Mutating a minibinder against a Rhodobacterales helix-turn-helix protein

The target was a helix-turn-helix protein from Rhodobacterales, possibly a single domain of it: MRIMGINMKLDDYLKANSISGADFAKTIGVDAATVFRIRTGRVFPHRRTMQAIIIATGGQVSANDLIYVNDETGDQN

The starting design was an 88-residue minibinder: MSEPERERELEKMIARQYLDAFKTIFARLKERIRRRGRATAEDRALAEDLVDHFEEAYEWMRELGMPEAEEARRLLEEARELARALRQ

Here is the predicted structure of the unmutated complex.
Amino acid sequence: MRIMGINMKLDDYLKANSISGADFAKTIGVDAATVFRIRTGRVFPHRRTMQAIIIATGGQVSANDLIYVNDETGDQN
Amino acid sequence: MSEPERERELEKMIARQYLDAFKTIFARLKERIRRRGRATAEDRALAEDLVDHFEEAYEWMRELGMPEAEEARRLLEEARELARALRQ
């Protein structure tokens, strides 16, 4: 587990570890469409899914990373 | 610390991050509506989403015995008020 508070977007984590969205979905017990929606910021994960992602990534993907997916464009006034 | 205690402390940390992130989104939503002087359809939808997530945060933090549950309850009530106002 990383203890430095360095964190990364889910998409970056999957790329860095050569994990497909489909394989990741299997790991955390959701369908692949759900992972796609979370990766693209179309939905905010609820409690159970968020916990599963954080645990599966060893904390490298945080709650902030899963909620602020499109934050660089969040200045949409 | 035992493994169950460590898992519970991790869960509390996640719940705090969850509440804090939605609190920030809610503050941004309120500021955006204030600045524009009106709410868009997207703003109304986000307000409803925030109600759902603050309900979950409140329930989660209550289950964990966290004092932050009271802050979540207040945010939930405030988000409900906004969502209701935006439906009019």
């Amino acid at each position: 587990m990383r203890i430095m508070g360095i964190n990364m977007k889910l998409d970056d984590y999957l790329k860095a570890n050569s994990i497909s969205g489909a394989d990741f979905a299997k790991t955390i017990g959701v369908d692949a469409a759900t992972v796609f929606r979370i990766r693209t910021g179309r939905v905010f994960p609820h409690r159970r899914t968020m916990q599963a992602i954080i645990i599966a990534t060893g904390g490298q993907v945080s709650a902030n990373d899963l909620i602020y997916v499109n934050d660089e464009t969040g200045d949409q006034n | 610390m035992s493994e169950p205690e460590r898992e519970r402390e991790l869960e509390k940390m996640i719940a705090r991050q969850y509440l804090d992130a939605f609190k920030t989104i809610f503050a941004r939503l309120k500021e955006r509506i204030r600045r524009r002087g009106r709410a868009t359809a997207e703003d109304r939808a986000l307000a409803e989403d925030l109600v759902d997530h603050f309900e979950e945060a409140y329930e989660w933090m209550r289950e964990l015995g966290m004092p932050e549950a009271e802050e979540a309850r207040r945010l939930l009530e405030e988000a409900r008020e906004l969502a209701r106002a935006l439906r009019q």

Two binder helices covered the site. On the first, Ile14 and Tyr18 rested against the target helix around Met50, while Ala21, Phe22 and Ile25 met a patch formed by target loop residues Phe44, Ile67 and Tyr68. On the second, His53, Glu56 and Trp60 gathered around target His46 and Arg47. Salt bridges joined binder Glu11 and Glu63 to target Arg47, and binder Arg28 to target Asp71.

Each trial made one mutation in the baseline, the best design up to that point. All structures and outcomes were model predictions, and experiments might show otherwise.

Trial 1 predicted that, should Ala21→Leu be adopted, the target would be held more weakly. Binder Ala21 had nestled against target Ile67 and Tyr68, with a backbone hydrogen bond to Tyr68. The leucine variant could not be placed reliably, so its contacts were unknown, but a space suited to a methyl group may have been too tight for it.

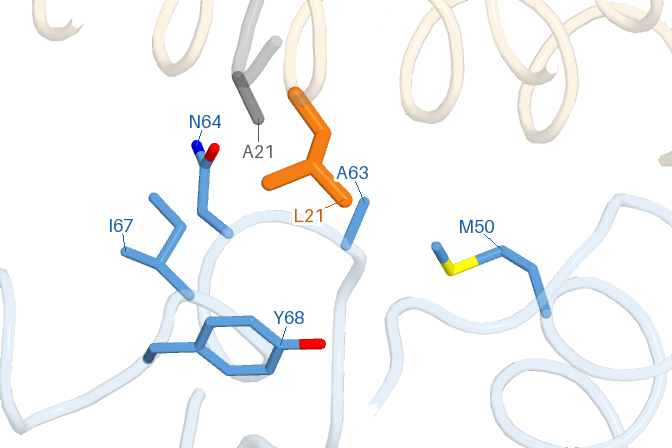
Ala21→Leu is shown with the old side chain in gray, the new one in orange, and target Met50, Ala63, Asn64, Ile67 and Tyr68 in blue. Dashes in these pictures mark polar contacts in a single prediction; the text goes by what most predictions agree on, which may be fewer bonds.

In trial 2, predicted binding with Gln17→Ile worsened sharply. This first-helix glutamine had only grazed target Ser62 and Ala63, yet its replacement left the binding arrangement uncertain. Isoleucine is branched and lacks glutamine's polar tip, though such light contacts did not explain so large a loss.

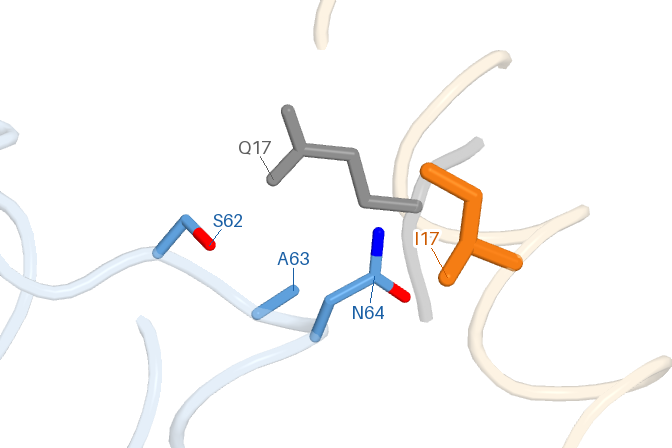
Gln17→Ile is shown beside target Ser62, Ala63 and Asn64.

If Glu11→Phe were made, trial 3 suggested, binding would likely be poorer. Binder Glu11, early in the first helix, had paired with target Arg47 and leaned on target Gln51. No dependable complex emerged with phenylalanine, whose bulky, uncharged ring was plausibly a poor match for those polar neighbours.

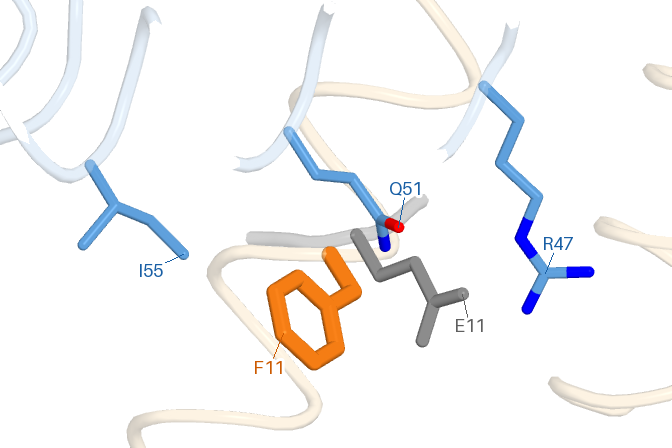
Glu11→Phe appears with target Arg47, Gln51 and Ile55.

Trial 4 modified the binder through Asp20→Val, and its predicted affinity fell. Asp20, on the first helix, had only brushed target Tyr68, and the variant's position on the target was uncertain. The contacts offered little explanation, although removing a surface charge could have mattered.

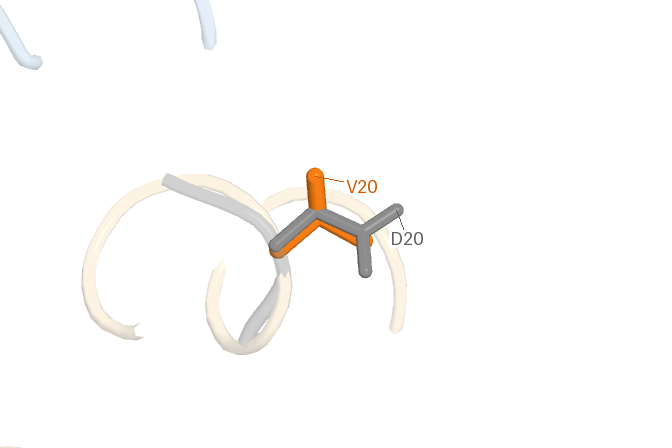
Asp20→Val is shown with no target residue near enough to draw.

Trial 5 assessed Trp60→Leu, and the computed verdict was a large loss. From the second helix, the tryptophan had lain against target Arg47 and Gln51, whereas the leucine variant had no trustworthy placement. An indole ring offers a broad, flat face to long polar side chains, arginine especially, and leucine probably could not replace it.

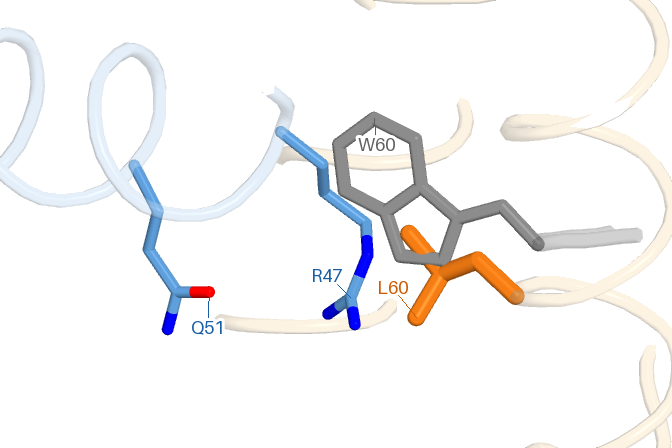
Trp60→Leu is shown beside target Arg47 and Gln51.

With Gln17→Met, in trial 6, the target was expected to be held far more weakly. The glutamine's faint contact with target Ser62 and Ala63 again gave way to an unresolved complex. Methionine is flexible and unbranched, so branching alone could not explain both results at position 17. Loss of the amide was the likelier common cause.

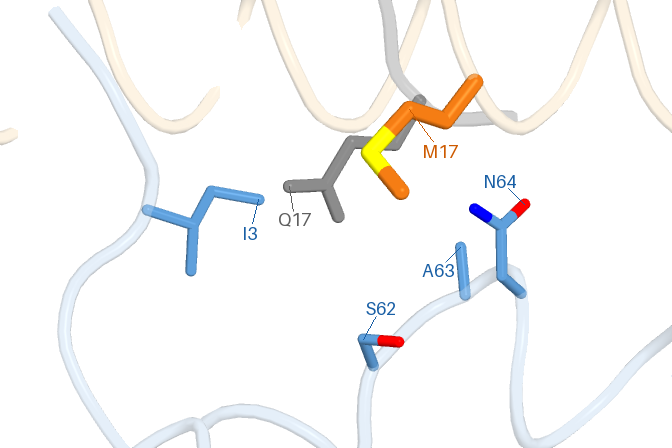
Gln17→Met appears with target Ile3, Ser62, Ala63 and Asn64.

In trial 7, modelled binding with Ile25→Val improved, and the variant became the baseline. Valine, one carbon smaller, kept isoleucine's contacts with target Ile67 and Tyr68 but exchanged target Phe44 for Val69. Binder Leu46, on the second helix, now met Phe44, while binder Glu11 eased off target Gln51. The smaller side chain may have let the helices settle more comfortably over the hydrophobic patch.

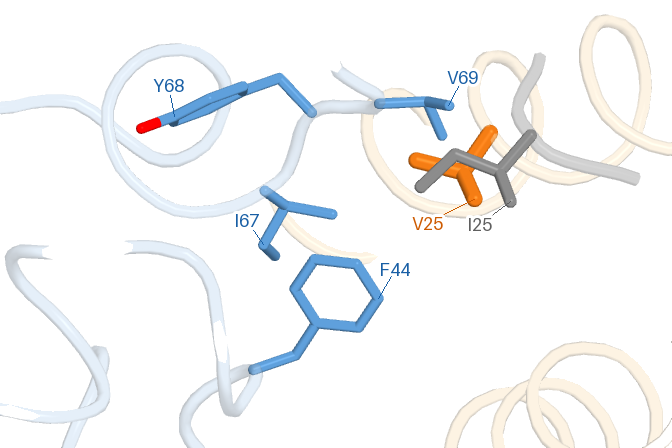
Ile25→Val is shown among target Phe44, Ile67, Tyr68 and Val69.

If Ala45→Glu were added, trial 8 predicted, binding would be comparable. Neither residue at this second-helix position made lasting contact with the target, so the new charge presumably had little to attract or repel. The mutation was not carried forward.

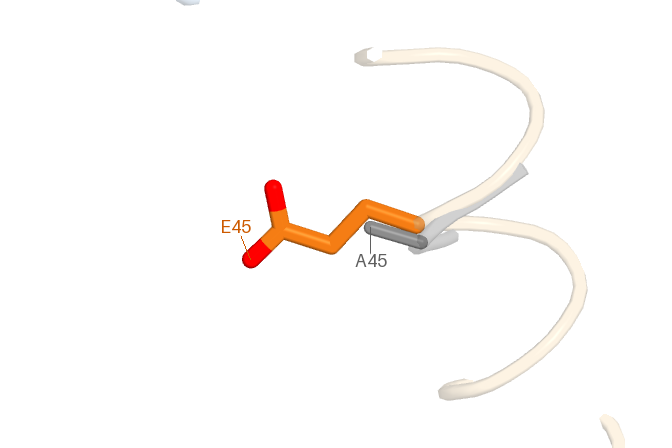
Ala45→Glu appears with no target residue within drawing distance.

Trial 9 introduced Glu11→Ala, and computed affinity fell. In this baseline, binder Glu11 only skimmed target Arg47 and Gln51, and alanine kept just a slight touch on Gln51. Since both a large and a small uncharged replacement had fared worse, the negative charge near Arg47 seemed useful even without a steady salt bridge.

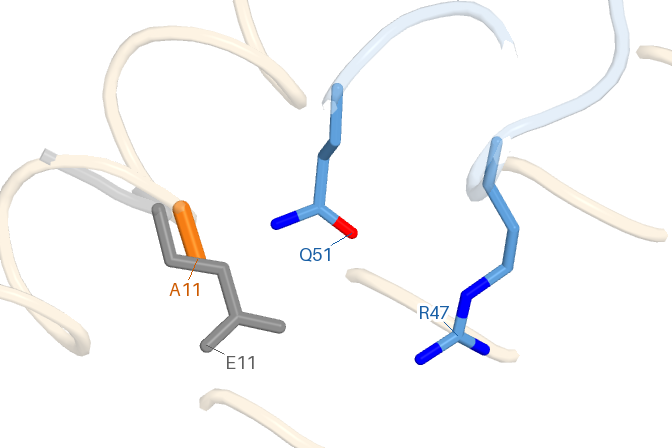
Glu11→Ala is shown beside target Arg47 and Gln51.

For Glu56→Trp, in trial 10, the predicted verdict was a heavy loss. Binder Glu56 had fitted against target His46 and Arg47, hydrogen bonding to the histidine and to the arginine's backbone. The variant yielded no credible bound structure. Tryptophan cannot accept hydrogen bonds as a carboxylate does, and its bulk may also have crowded the site.

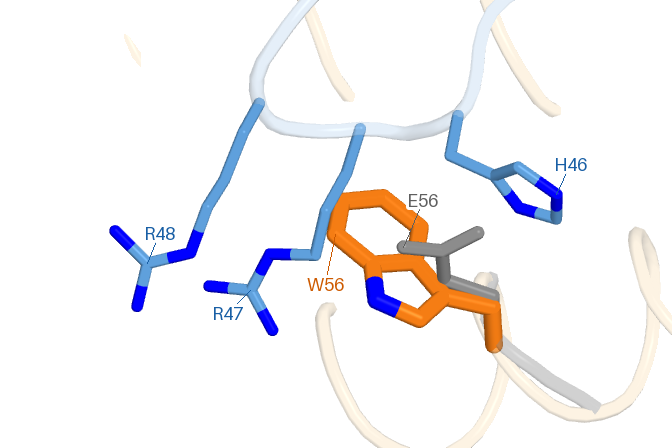
Glu56→Trp is shown with the variant laid onto the earlier design's pose, near target His46, Arg47 and Arg48.

Should Asp49→Arg be adopted, trial 11 predicted, the target would be held more tightly. The short aspartate on the second helix had scarcely reached target Phe44, whereas arginine lay against it, and binder Glu11 regained its packing with target Gln51. Arginine's length and flat, positive tip suit aromatic rings, which might explain the gain. The mutation joined Val25 in the baseline.

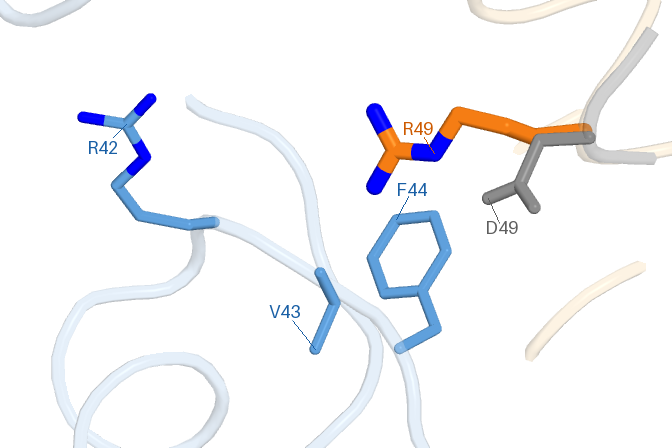
Asp49→Arg appears with target Arg42, Val43 and Phe44.

In trial 12, predicted binding with Glu56→Asp worsened. Aspartate still sat against target His46 and Arg47 and kept the hydrogen bond to the Arg47 backbone, but the bond to His46 disappeared. With the charge unchanged and the side chain one methylene shorter, reach appeared to be what let glutamate serve both partners.

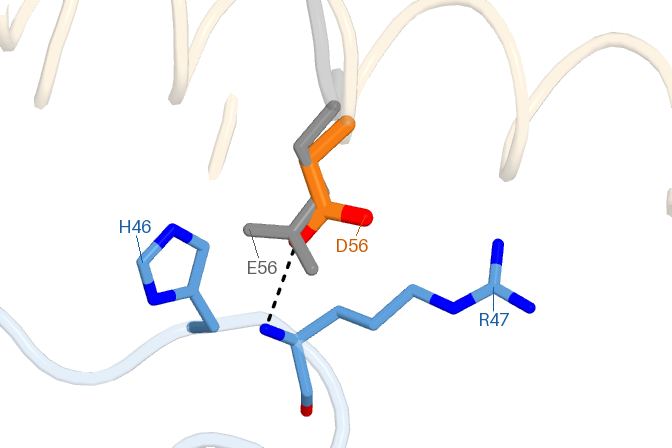
Glu56→Asp is shown beside target His46 and Arg47.

Trial 13 altered the binder through Arg35→Ile, and modelled affinity held roughly steady, leaving the baseline unchanged. Neither side chain at this first-helix position engaged the target consistently. Elsewhere, binder Glu11 lost its packing with target Gln51, as did binder Arg49 with target Phe44, which suggested that neither contact was essential.

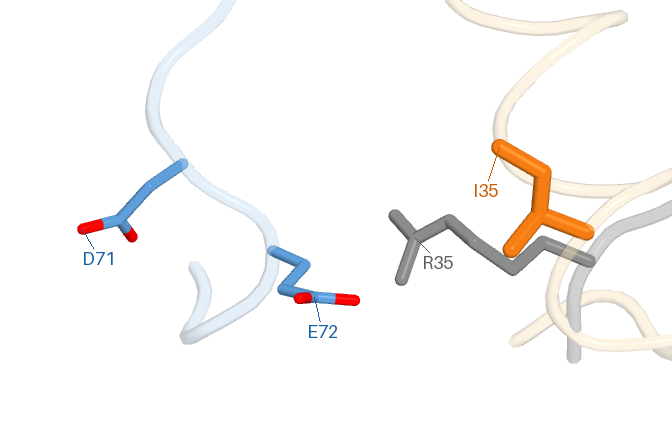
Arg35→Ile appears with target Asp71 and Glu72.

Trial 14 examined Trp60→Asp, and the computed verdict was a large loss. Aspartate might in principle have paired with target Arg47, against which the tryptophan had rested, but no convincing complex formed. Neither a smaller hydrophobic residue nor a complementary charge had substituted for the ring, pointing to its broad surface as the important feature.

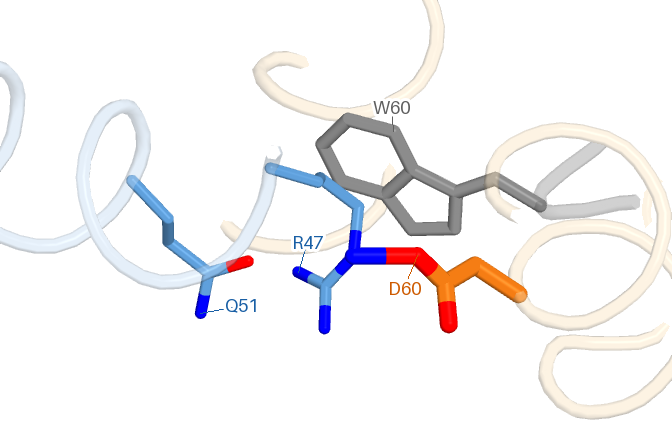
Trp60→Asp is shown beside target Arg47 and Gln51.

With Arg28→Lys, in trial 15, the target was expected to be held more tightly, and the mutation entered the baseline. By then, binder Arg28 had lost its original salt bridge and rested only on target Val69. Lysine touched both Val69 and target Asp71 and restored the bridge to Asp71, perhaps because its compact charged tip fitted better. Binder Arg49 meanwhile lost its packing with target Phe44.

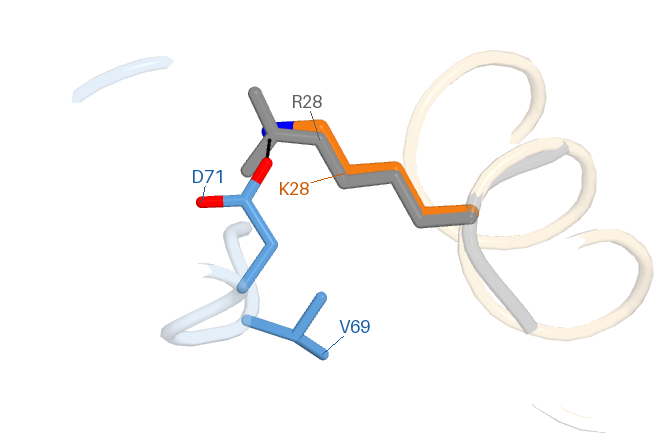
Arg28→Lys appears with target Val69 and Asp71.

In trial 16, predicted binding with Gln17→Arg worsened. In this baseline, binder Gln17 hydrogen bonded to the backbone of target Ala63, whereas arginine merely grazed target Ser62 and Ala63. Polarity alone seemed insufficient. A need for an amide of the right reach would fit all three replacements, although the starting design had not shown that bond.

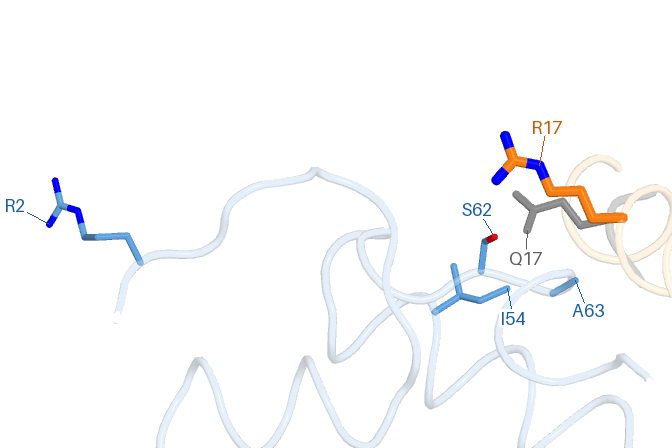
Gln17→Arg is shown with target Arg2, Ile54, Ser62 and Ala63.

The best design combined Ile25→Val, Asp49→Arg and Arg28→Lys, and was predicted to bind far better than the start, with a confidently modelled interface: MSEPERERELEKMIARQYLDAFKTVFAKLKERIRRRGRATAEDRALAERLVDHFEEAYEWMRELGMPEAEEARRLLEEARELARALRQ

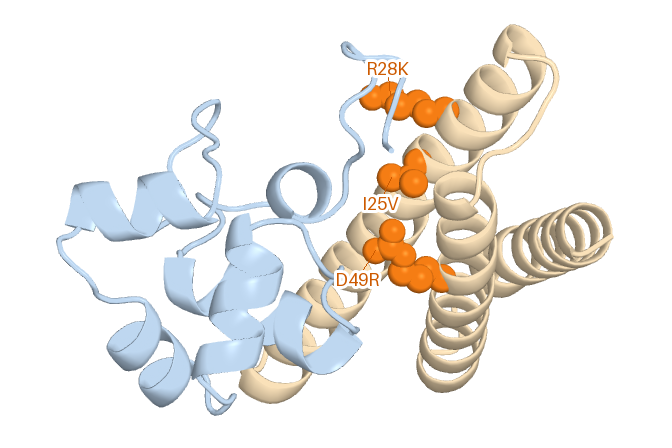
The whole final complex is shown with the target in pale blue, the binder in pale orange, and the side chains that differ from the start as orange spheres.

Against this target, the predictions favored small hydrophobic residues, binder Ala21 and Val25, over target Ile67, with binder Lys28 reaching target Asp71. They favored glutamine at binder position 17 for the backbone of target Ala63, glutamate at 56 for target His46 and the Arg47 backbone, and tryptophan at 60 against Arg47. Binder Glu11 and Arg49 were also preferred, though neither kept a firm contact in the final model.

The rest of the interface was never mutated, so its preferences remained untested. Binder Leu10, Ile14 and Tyr18 covered the target helix from Arg47 to Ile55, binder Phe22, Leu46 and His53 surrounded target Phe44, and binder Glu63 paired with target Arg47. The predictions argued against adding bulk at binder position 21, removing the acids at 11 and 20, replacing Gln17, shortening or enlarging Glu56, and giving up the ring of Trp60.